Interviewer: The target is a cyclophilin-like domain-containing protein from Bacteroidales: MRKLIMMICLMLSVFTPAAQAQLKTTDNQNKTNMESNTIKLTVEGGKTFTVTLEDNSSAQVLKEHLAKRNITVEMNDYGDMEKVGSLGISLPRNDRQTTTGPGDIILYLGNNLVIYYDTNSWNFTRIGKVDGVSTRKEMLDLLGGTGKISVTLSLE

The starting design is a 75-residue minibinder: SEAVKILKKMEEFFKLQDAIHIAMGKILIKMIKALEEEGAEEEEVQAVMIAYQANKAMLLAYWEAYIQNQKLMAQ

Here is the predicted structure of the unmutated complex.
């Protein structure tokens, strides 16, 4: 049973080389000189909440984009663990082995926003963490539960 | 027009791909959790996690293609 399952999973991964993680150490970039190290996320028809950003080039470039205009991301659930959606832009990758929890904001493959509401361990780029969230229920409440959402990222 | 008819068929295809990959993600995460509960070796869990992430990458690529298709249909 387990060997057959492993063979099937390995066959799936061979067809999608973009999902293979490389375990490389990446250095964080210097912190920006911007005054605020937070951003706002607004769920359409729902709540607005604050994210404290990571100190890296991925978060810095995101702030630079948001200083010019807001970004709206159409997101859906994946694996009952995360909301995922395309940012529509590419940001610098700072992938490292990490374990997520509720409220963790992740950049996936340089151009996808992920909001975790459960635990996952993989080679991810951290963007930040939702302020004041520590449980799956709290994070899902901010997101309006399961289902498709539209989230707008803004500096204010 | 003929282009619009093709784009509508593409929309149906992308909706099917969305449903398939979302369902596969649920299956794969259930498998990961079951393996962890059984005390499976790290290699076994990692193999399923690789498939989980590969399936996510495919889903995201199809979502991007769907967005482009909808932009073309709106023209």
């Amino acid at each position: 049973m387990r060997k057959l399952i492993m063979m099937i999973c390995l066959m799936l991964s061979v067809f999608t080389p973009a999902a293979q993680a490389q375990l490389k150490t990446t250095d964080n970039q210097n912190k920006t000189n911007m005054e605020s190290n937070t951003i706002k996320l607004t769920v359409e028809g729902g709540k607005t909440f604050t994210v404290t950003l990571e100190d890296n080039s991925s978060a810095q470039v995101l702030k630079e984009h948001l200083a010019k205009r807001n970004i709206t991301v159409e997101m859906n659930d994946y694996g009952d663990m995360e909301k995922v959606g395309s940012l529509g832009i590419s940001l610098p990758r700072n992938d490292r082995q990490t374990t997520t929890g509720p409220g963790d904001i992740i950049l996936y493959l340089g151009n996808n926003l992920v909001i975790y509401y459960d635990t996952n361990s993989w080679n991810f780029t951290r963007i930040g963490k939702v302020d004041g969230v520590s449980t799956r229920k709290e994070m899902l409440d901010l997101l309006g539960g399961t289902g498709k959402i539209s989230v707008t990222l803004s500096l204010e | 027009s003929e282009a619009v008819k093709i784009l509508k068929k593409m929309e149906e295809f992308f909706k099917l791909q969305d449903a398939i990959h979302i369902a596969m993600g649920k299956i794969l995460i259930k498998m990961i959790k079951a393996l962890e509960e059984e005390g499976a070796e790290e290699e076994e869990v990692q193999a399923v996690m690789i498939a989980y992430q590969a399936n996510k990458a495919m889903l995201l690529a199809y979502w991007e293609a769907y967005i482009q298709n909808q932009k073309l249909m709106a023209q």

Where do they meet?

Designer: Mainly on a surface of target strands and loops, which offers the aromatic residues Tyr78, Tyr108, Tyr116, Trp122 and Phe124, along with Val84 and the acidic Glu82. The binder's second helix lies across it, and its first helix passes the target loop holding Gly79 and Met81. All structures and binding effects here are computed, not measured, and may be mistaken.

Interviewer: What happens on changing the binder's asparagine 55 to serine?

Designer: The mutant is disfavored by the calculation, so the starting design remains the current lead. Asn55, on the second helix, hydrogen bonds to target Tyr78. The shorter serine does too, so the contacts leave the decline unexplained.

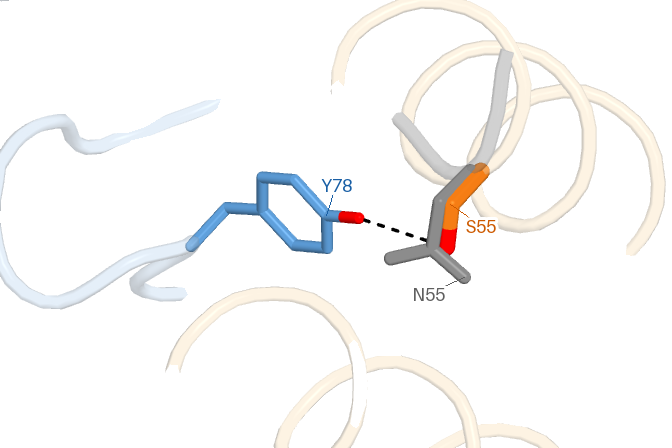
Asparagine 55 to serine beside target Tyr78, with the old binder laid onto the new pose, the old side chain gray, the new one orange and the target's residues blue. These views use one predicted model apiece and draw its polar contacts as dashes; some don't hold up in repeat predictions, and the text doesn't count them.

Interviewer: And next door, lysine 56 to tyrosine?

Designer: That is predicted to be very harmful. Lys56 lies against target Tyr78 and Tyr108, forms a salt bridge with Glu82, and hydrogen bonds to Tyr116 and, through its backbone, Tyr78. The mutant has no reliable pose. Probably a neutral ring cannot replace a flexible chain that carries a positive charge between aromatic residues to an acid.

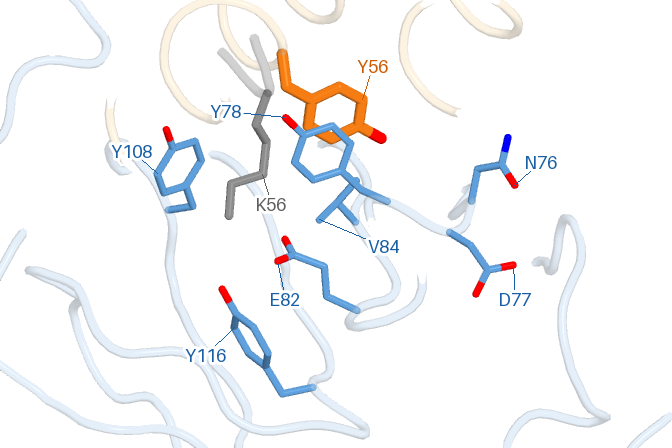
Lysine 56 to tyrosine, laid onto the earlier pose, with target Tyr78, Glu82, Tyr108 and Tyr116.

Interviewer: How about leucine 60 to glutamine?

Designer: It is far inferior by the score. Leu60, one turn along the helix, nestles against target Val84, Tyr108 and Asn112, whereas the mutant cannot be placed with confidence. A polar amide likely suits this largely hydrophobic patch poorly.

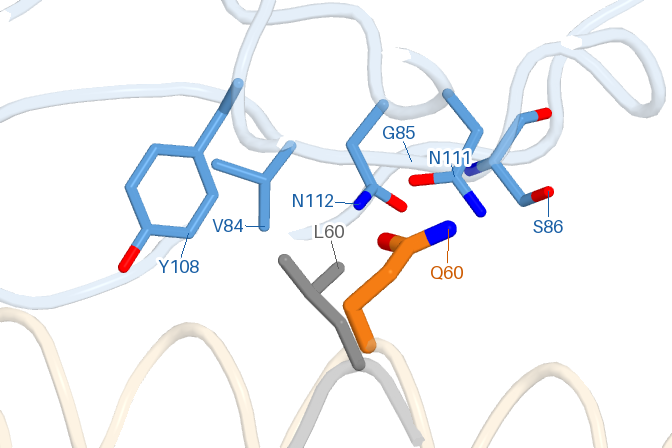
Leucine 60 to glutamine, laid onto the earlier pose, near target Val84, Tyr108 and Asn112.

Interviewer: What does methionine 49 to isoleucine do?

Designer: The calculation strongly disfavors it. Met49, earlier in the second helix, rests on target Trp122, and with isoleucine the binding arrangement becomes uncertain. Both are hydrophobic, so shape may be the issue: methionine can bend along a ring, while isoleucine branches close to the backbone.

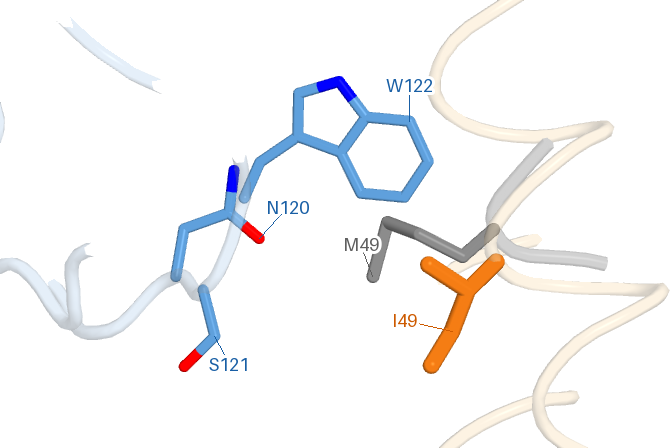
Methionine 49 to isoleucine, with target Asn120, Ser121 and Trp122.

Interviewer: And tyrosine 52 to tryptophan?

Designer: This mutation is predicted to be harmful. The binder's Tyr52 sits against target Tyr78 and Gly79 and hydrogen bonds to Glu82. No dependable pose emerges for the mutant, but tryptophan is larger and lacks the hydroxyl, so it probably cannot reproduce that combination.

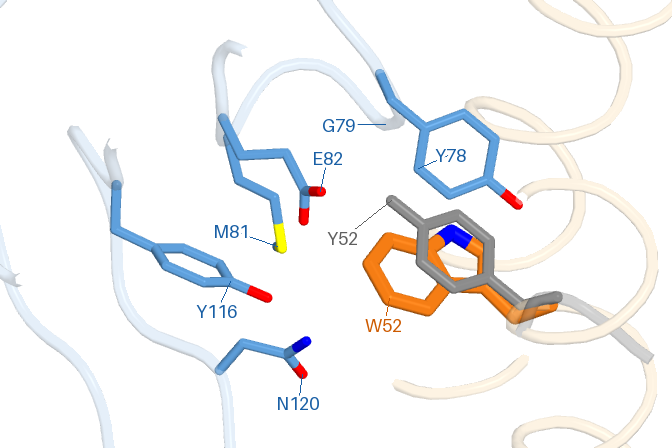
Tyrosine 52 to tryptophan, near target Tyr78, Gly79 and Glu82.

Interviewer: What about lysine 56 to threonine?

Designer: By the score it is much inferior. The model finds no convincing placement for the binder. Threonine is polar, but short and uncharged, so it cannot supply lysine's salt bridge to target Glu82 and presumably falls short of Tyr116.

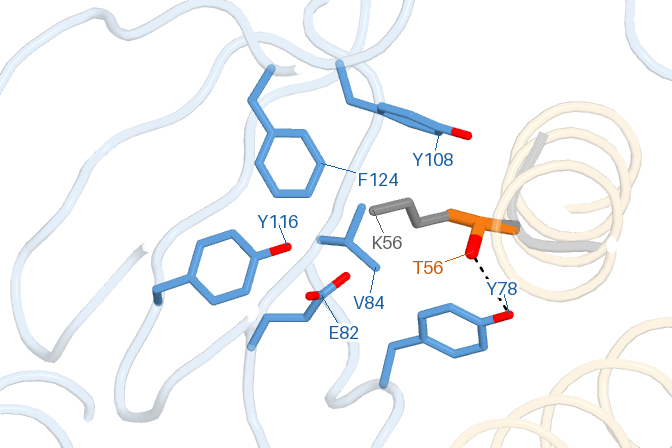
Lysine 56 to threonine, with target Tyr78, Glu82, Tyr108 and Tyr116.

Interviewer: And lysine 56 to phenylalanine?

Designer: It is heavily disfavored by the calculation, and again the pose is unresolved. A ring might seem at home among the target's tyrosines, but it offers neither a charge for Glu82 nor a hydrogen bond for Tyr116.

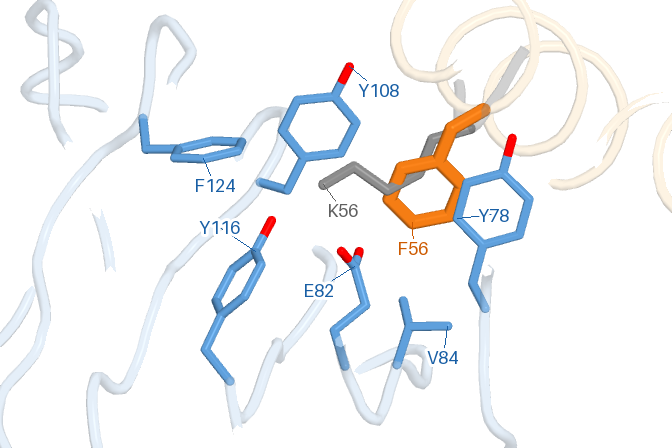
Lysine 56 to phenylalanine, among target Tyr78, Glu82, Tyr108 and Phe124.

Interviewer: How does alanine 57 to glycine fare?

Designer: It is predicted to be harmless, with no real gain, so the current lead stays. Ala57 only grazes target Tyr108 and Leu109, and glycine still grazes Tyr108. Elsewhere, binder Asp18 gains a hydrogen bond to target Asn76 and a salt bridge with Lys148, without a net benefit.

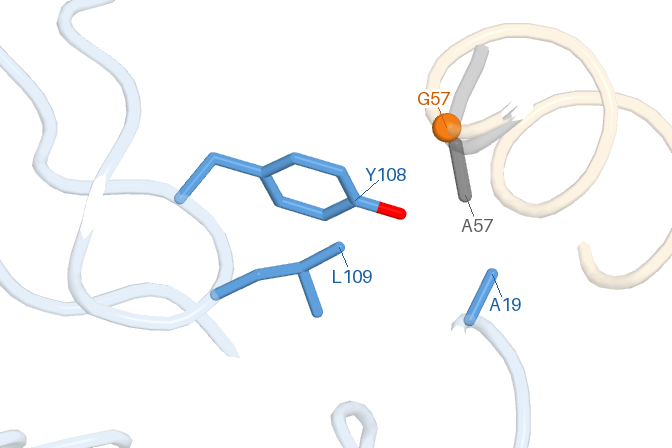
Alanine 57 to glycine, beside target Tyr108 and Leu109.

Interviewer: What about alanine 65 to methionine?

Designer: This mutant is favored by the calculation and becomes the current lead. Neither residue at this second-helix position keeps a steady contact with the target, and binder Trp63 loses its packing against target Asn76. The contacts do not explain the gain.

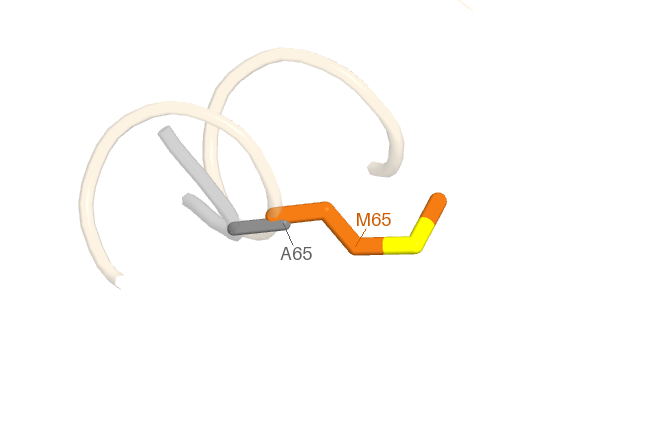
Alanine 65 to methionine, with no target residue close enough to draw.

Interviewer: On the first helix, what does isoleucine 29 to serine do?

Designer: It is far superior by the score and joins Met65 in the current lead. Ile29 lies against target Gly79 and Met81. Serine stays against Gly79 and hydrogen bonds to its backbone. Binder Lys33 also gains a salt bridge with target Asp118, while binder Met58 and Trp63 lose contact with target Thr16 and Glu74, respectively. The smaller side chain may fit the loop better, or the new polar contacts may help; this mutant cannot separate the two.

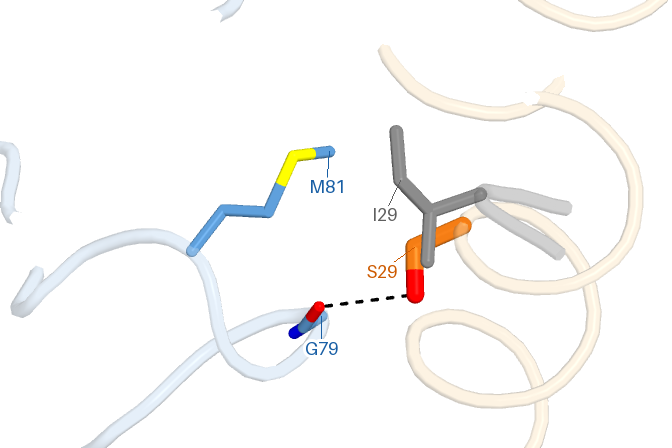
Isoleucine 29 to serine, beside target Gly79 and Met81.

Interviewer: And lysine 56 to methionine?

Designer: The calculation disfavors it, so lysine stays. Methionine preserves the packing against target Tyr78 and Tyr108 and the backbone hydrogen bond, but loses the links to Glu82 and Tyr116. Since it mimics lysine's hydrocarbon stretch, the result suggests that the charged tip itself matters.

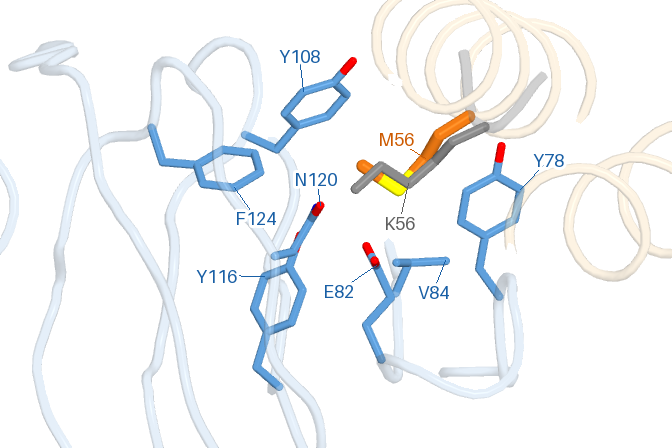
Lysine 56 to methionine, with target Tyr78, Glu82, Tyr108 and Tyr116.

Interviewer: What comes of alanine 3 to glutamate?

Designer: It is predicted to be helpful and is carried forward. Position 3, near the start of the first helix, has no lasting target contact with either residue. The pose shifts, but no direct interaction accounts for the gain. Glutamate often stabilizes the amino end of a helix, which is one possible reason.

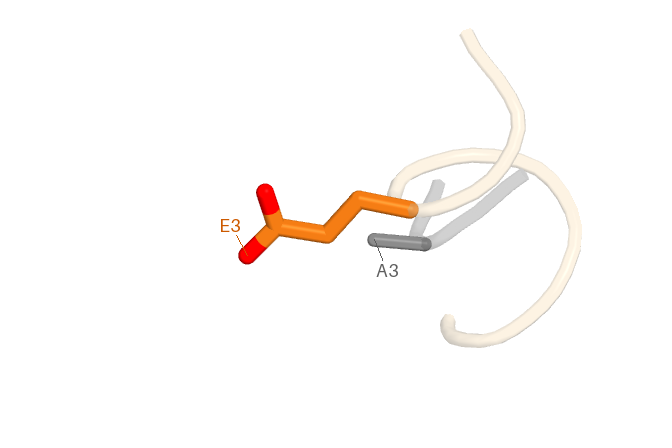
Alanine 3 to glutamate, with the old binder laid onto the new pose and no target residue near enough to draw.

Interviewer: What about aspartate 18 to methionine together with isoleucine 22 to leucine?

Designer: The pair is superior by the score, and both enter the current lead. On the first helix, Asp18 brushes target Lys148, whereas Met18 has no steady partner. Leu22 skims target Asn76 and Asp77 just as isoleucine does. Binder Trp63 gains packing against target Met75, while binder Leu60 loses contact with target Gly85 and binder Glu64 loses a hydrogen bond to target Ser86. These mixed changes give no clear cause, and neither mutation can take the credit alone.

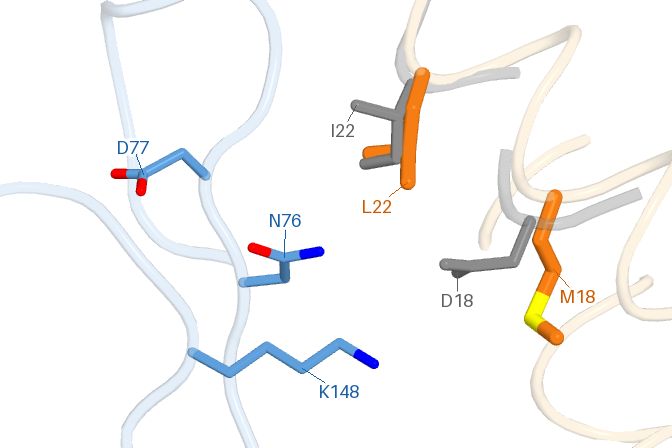
Aspartate 18 to methionine and isoleucine 22 to leucine, with target Asn76, Asp77 and Lys148.

Interviewer: And lysine 26 to histidine with lysine 56 to isoleucine?

Designer: Together they are predicted to be very harmful. Lys26 rests against target Asp80, while histidine only skims it and Gly79. Ile56 fits against target Tyr78, Val84 and Tyr108 but gives up Glu82 and Tyr116. Binder Gln53 also loses its hydrogen bond to target Asn120, though binder Ile6 picks up target Leu4. The missing charge at 56 is a likely contributor, but the histidine may share the blame.

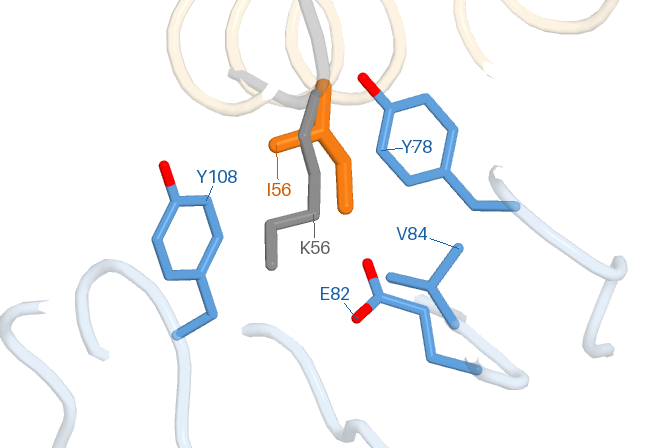
Lysine 56 to isoleucine, with the old binder laid onto the new pose, near target Tyr78, Glu82, Val84 and Tyr108.

Interviewer: How does serine 29 to glycine compare?

Designer: It is about level by the score, and the current lead keeps serine. Glycine loses the hydrogen bond to target Gly79 and touches the loop only lightly, while binder Ile32 and Lys33 settle against target Met81. This suggests that small size at 29 matters more than the hydrogen bond, although the new packing could be compensating.

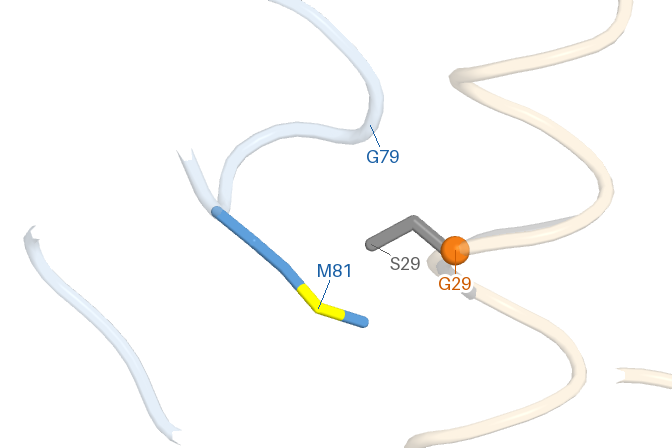
Serine 29 to glycine, with the old binder laid onto the new pose, beside target Gly79 and Met81.

Interviewer: And glutamate 64 to aspartate?

Designer: The calculation is indifferent, so glutamate stays. Glu64, on the second helix, now just reaches target Ser86, and the shorter aspartate has no stable contact. Binder Leu60 regains its packing against target Gly85. The length of this peripheral acid seems to matter little.

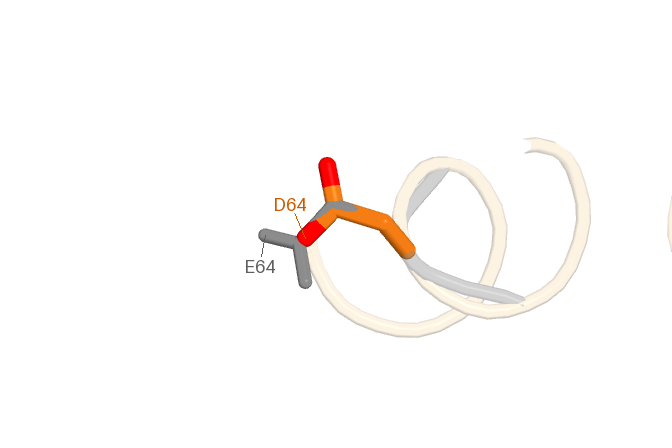
Glutamate 64 to aspartate, with the old binder laid onto the new pose and no target residue within drawing range.

Interviewer: What about isoleucine 50 to threonine plus lysine 56 to valine?

Designer: That mutant is inferior by the score. Thr50 lies against target Trp122, as isoleucine does. Val56 keeps the backbone hydrogen bond and the contacts with target Tyr78 and Tyr108, but not those with Glu82 or Tyr116. That loss is the likelier cause, though the two mutations are not separated.

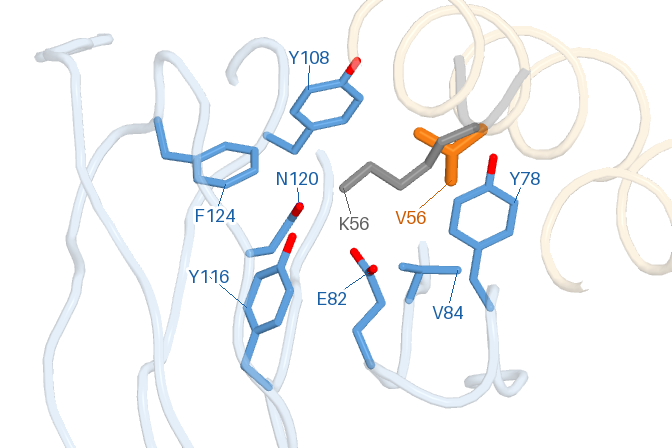
Lysine 56 to valine, with target Tyr78, Glu82, Tyr108 and Tyr116.

Interviewer: And serine 29 to glutamate with tryptophan 63 to threonine?

Designer: The combination is strongly disfavored by the calculation. Glu29 meets target Gly79 and Met81 without serine's hydrogen bond. Trp63 spreads over target Glu74, Met75, Asn76, Val84 and Gly85, whereas threonine merely brushes Ser86. Added packing by binder Leu22, Asn55 and Leu60 does not make up the difference. Losing the broad ring and returning bulk to position 29 could each be costly.

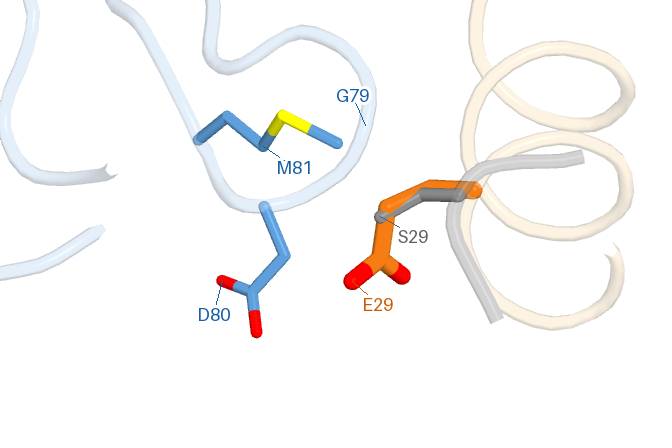
Serine 29 to glutamate, beside target Gly79, Asp80 and Met81.

Interviewer: What does lysine 56 to tryptophan do?

Designer: It is predicted to be very harmful, leaving the current lead unchanged. The mutant has no trustworthy pose. Tryptophan cannot form the salt bridge to target Glu82, and it may also crowd the space between Tyr78 and Tyr108.

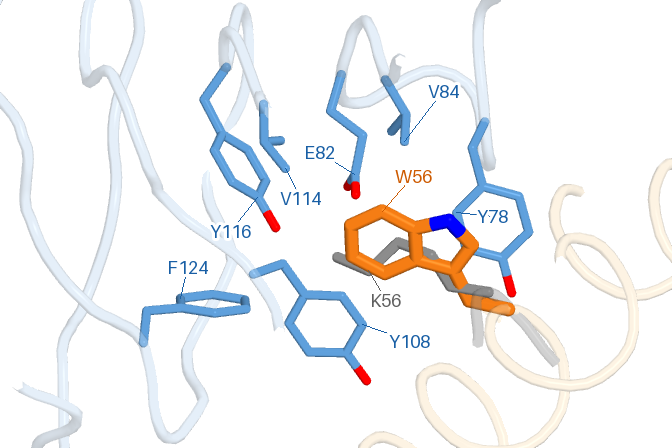
Lysine 56 to tryptophan, among target Tyr78, Glu82, Tyr108 and Tyr116.

Interviewer: Which design ranks highest overall?

Designer: The one combining alanine 3 to glutamate, aspartate 18 to methionine, isoleucine 22 to leucine, isoleucine 29 to serine and alanine 65 to methionine. It is far superior to the start by the score, and its interface is predicted with confidence.

Its sequence is: SEEVKILKKMEEFFKLQMAIHLAMGKILSKMIKALEEEGAEEEEVQAVMIAYQANKAMLLAYWEMYIQNQKLMAQ

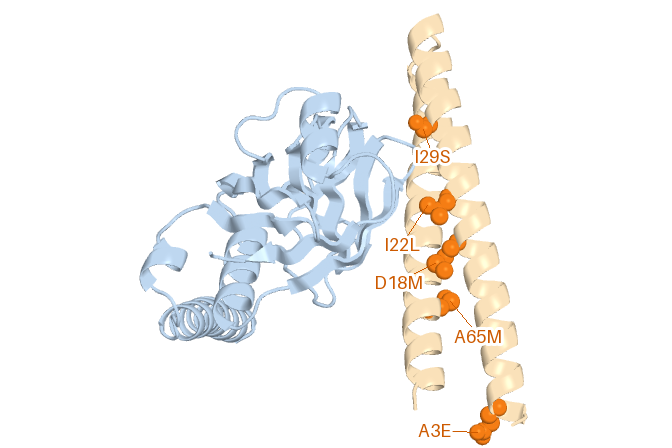
The whole final complex, with the target pale blue, the binder pale orange and the side chains that differ from the start as orange spheres.

Interviewer: So what does this target want from a binder?

Designer: The predictions favor a helix that puts Lys56 between the target's Tyr78 and Tyr108, with its charged tip reaching Glu82 and Tyr116. Around it, they favor flexible Met49 on target Trp122, Tyr52 with its hydroxyl toward target Glu82, and hydrophobic Leu60 on target Val84 and Tyr108. Asparagine is preferred to serine at 55. The binder's broad Trp63 looks valuable, though the evidence comes from a double mutant. Its Ile50 and Gln53 also line the modelled interface, but their individual worth is untested.

On the first helix, the predictions favor a small residue at 29, serine or glycine, facing the target's Gly79 loop. They also favor Glu3, Met65 and the pair Met18 and Leu22, for reasons the contacts do not reveal, and they tolerate modest changes at 57 and 64. They argue against uncharged replacements for Lys56, isoleucine at 29 or 49, tryptophan at 52 and a polar amide at 60.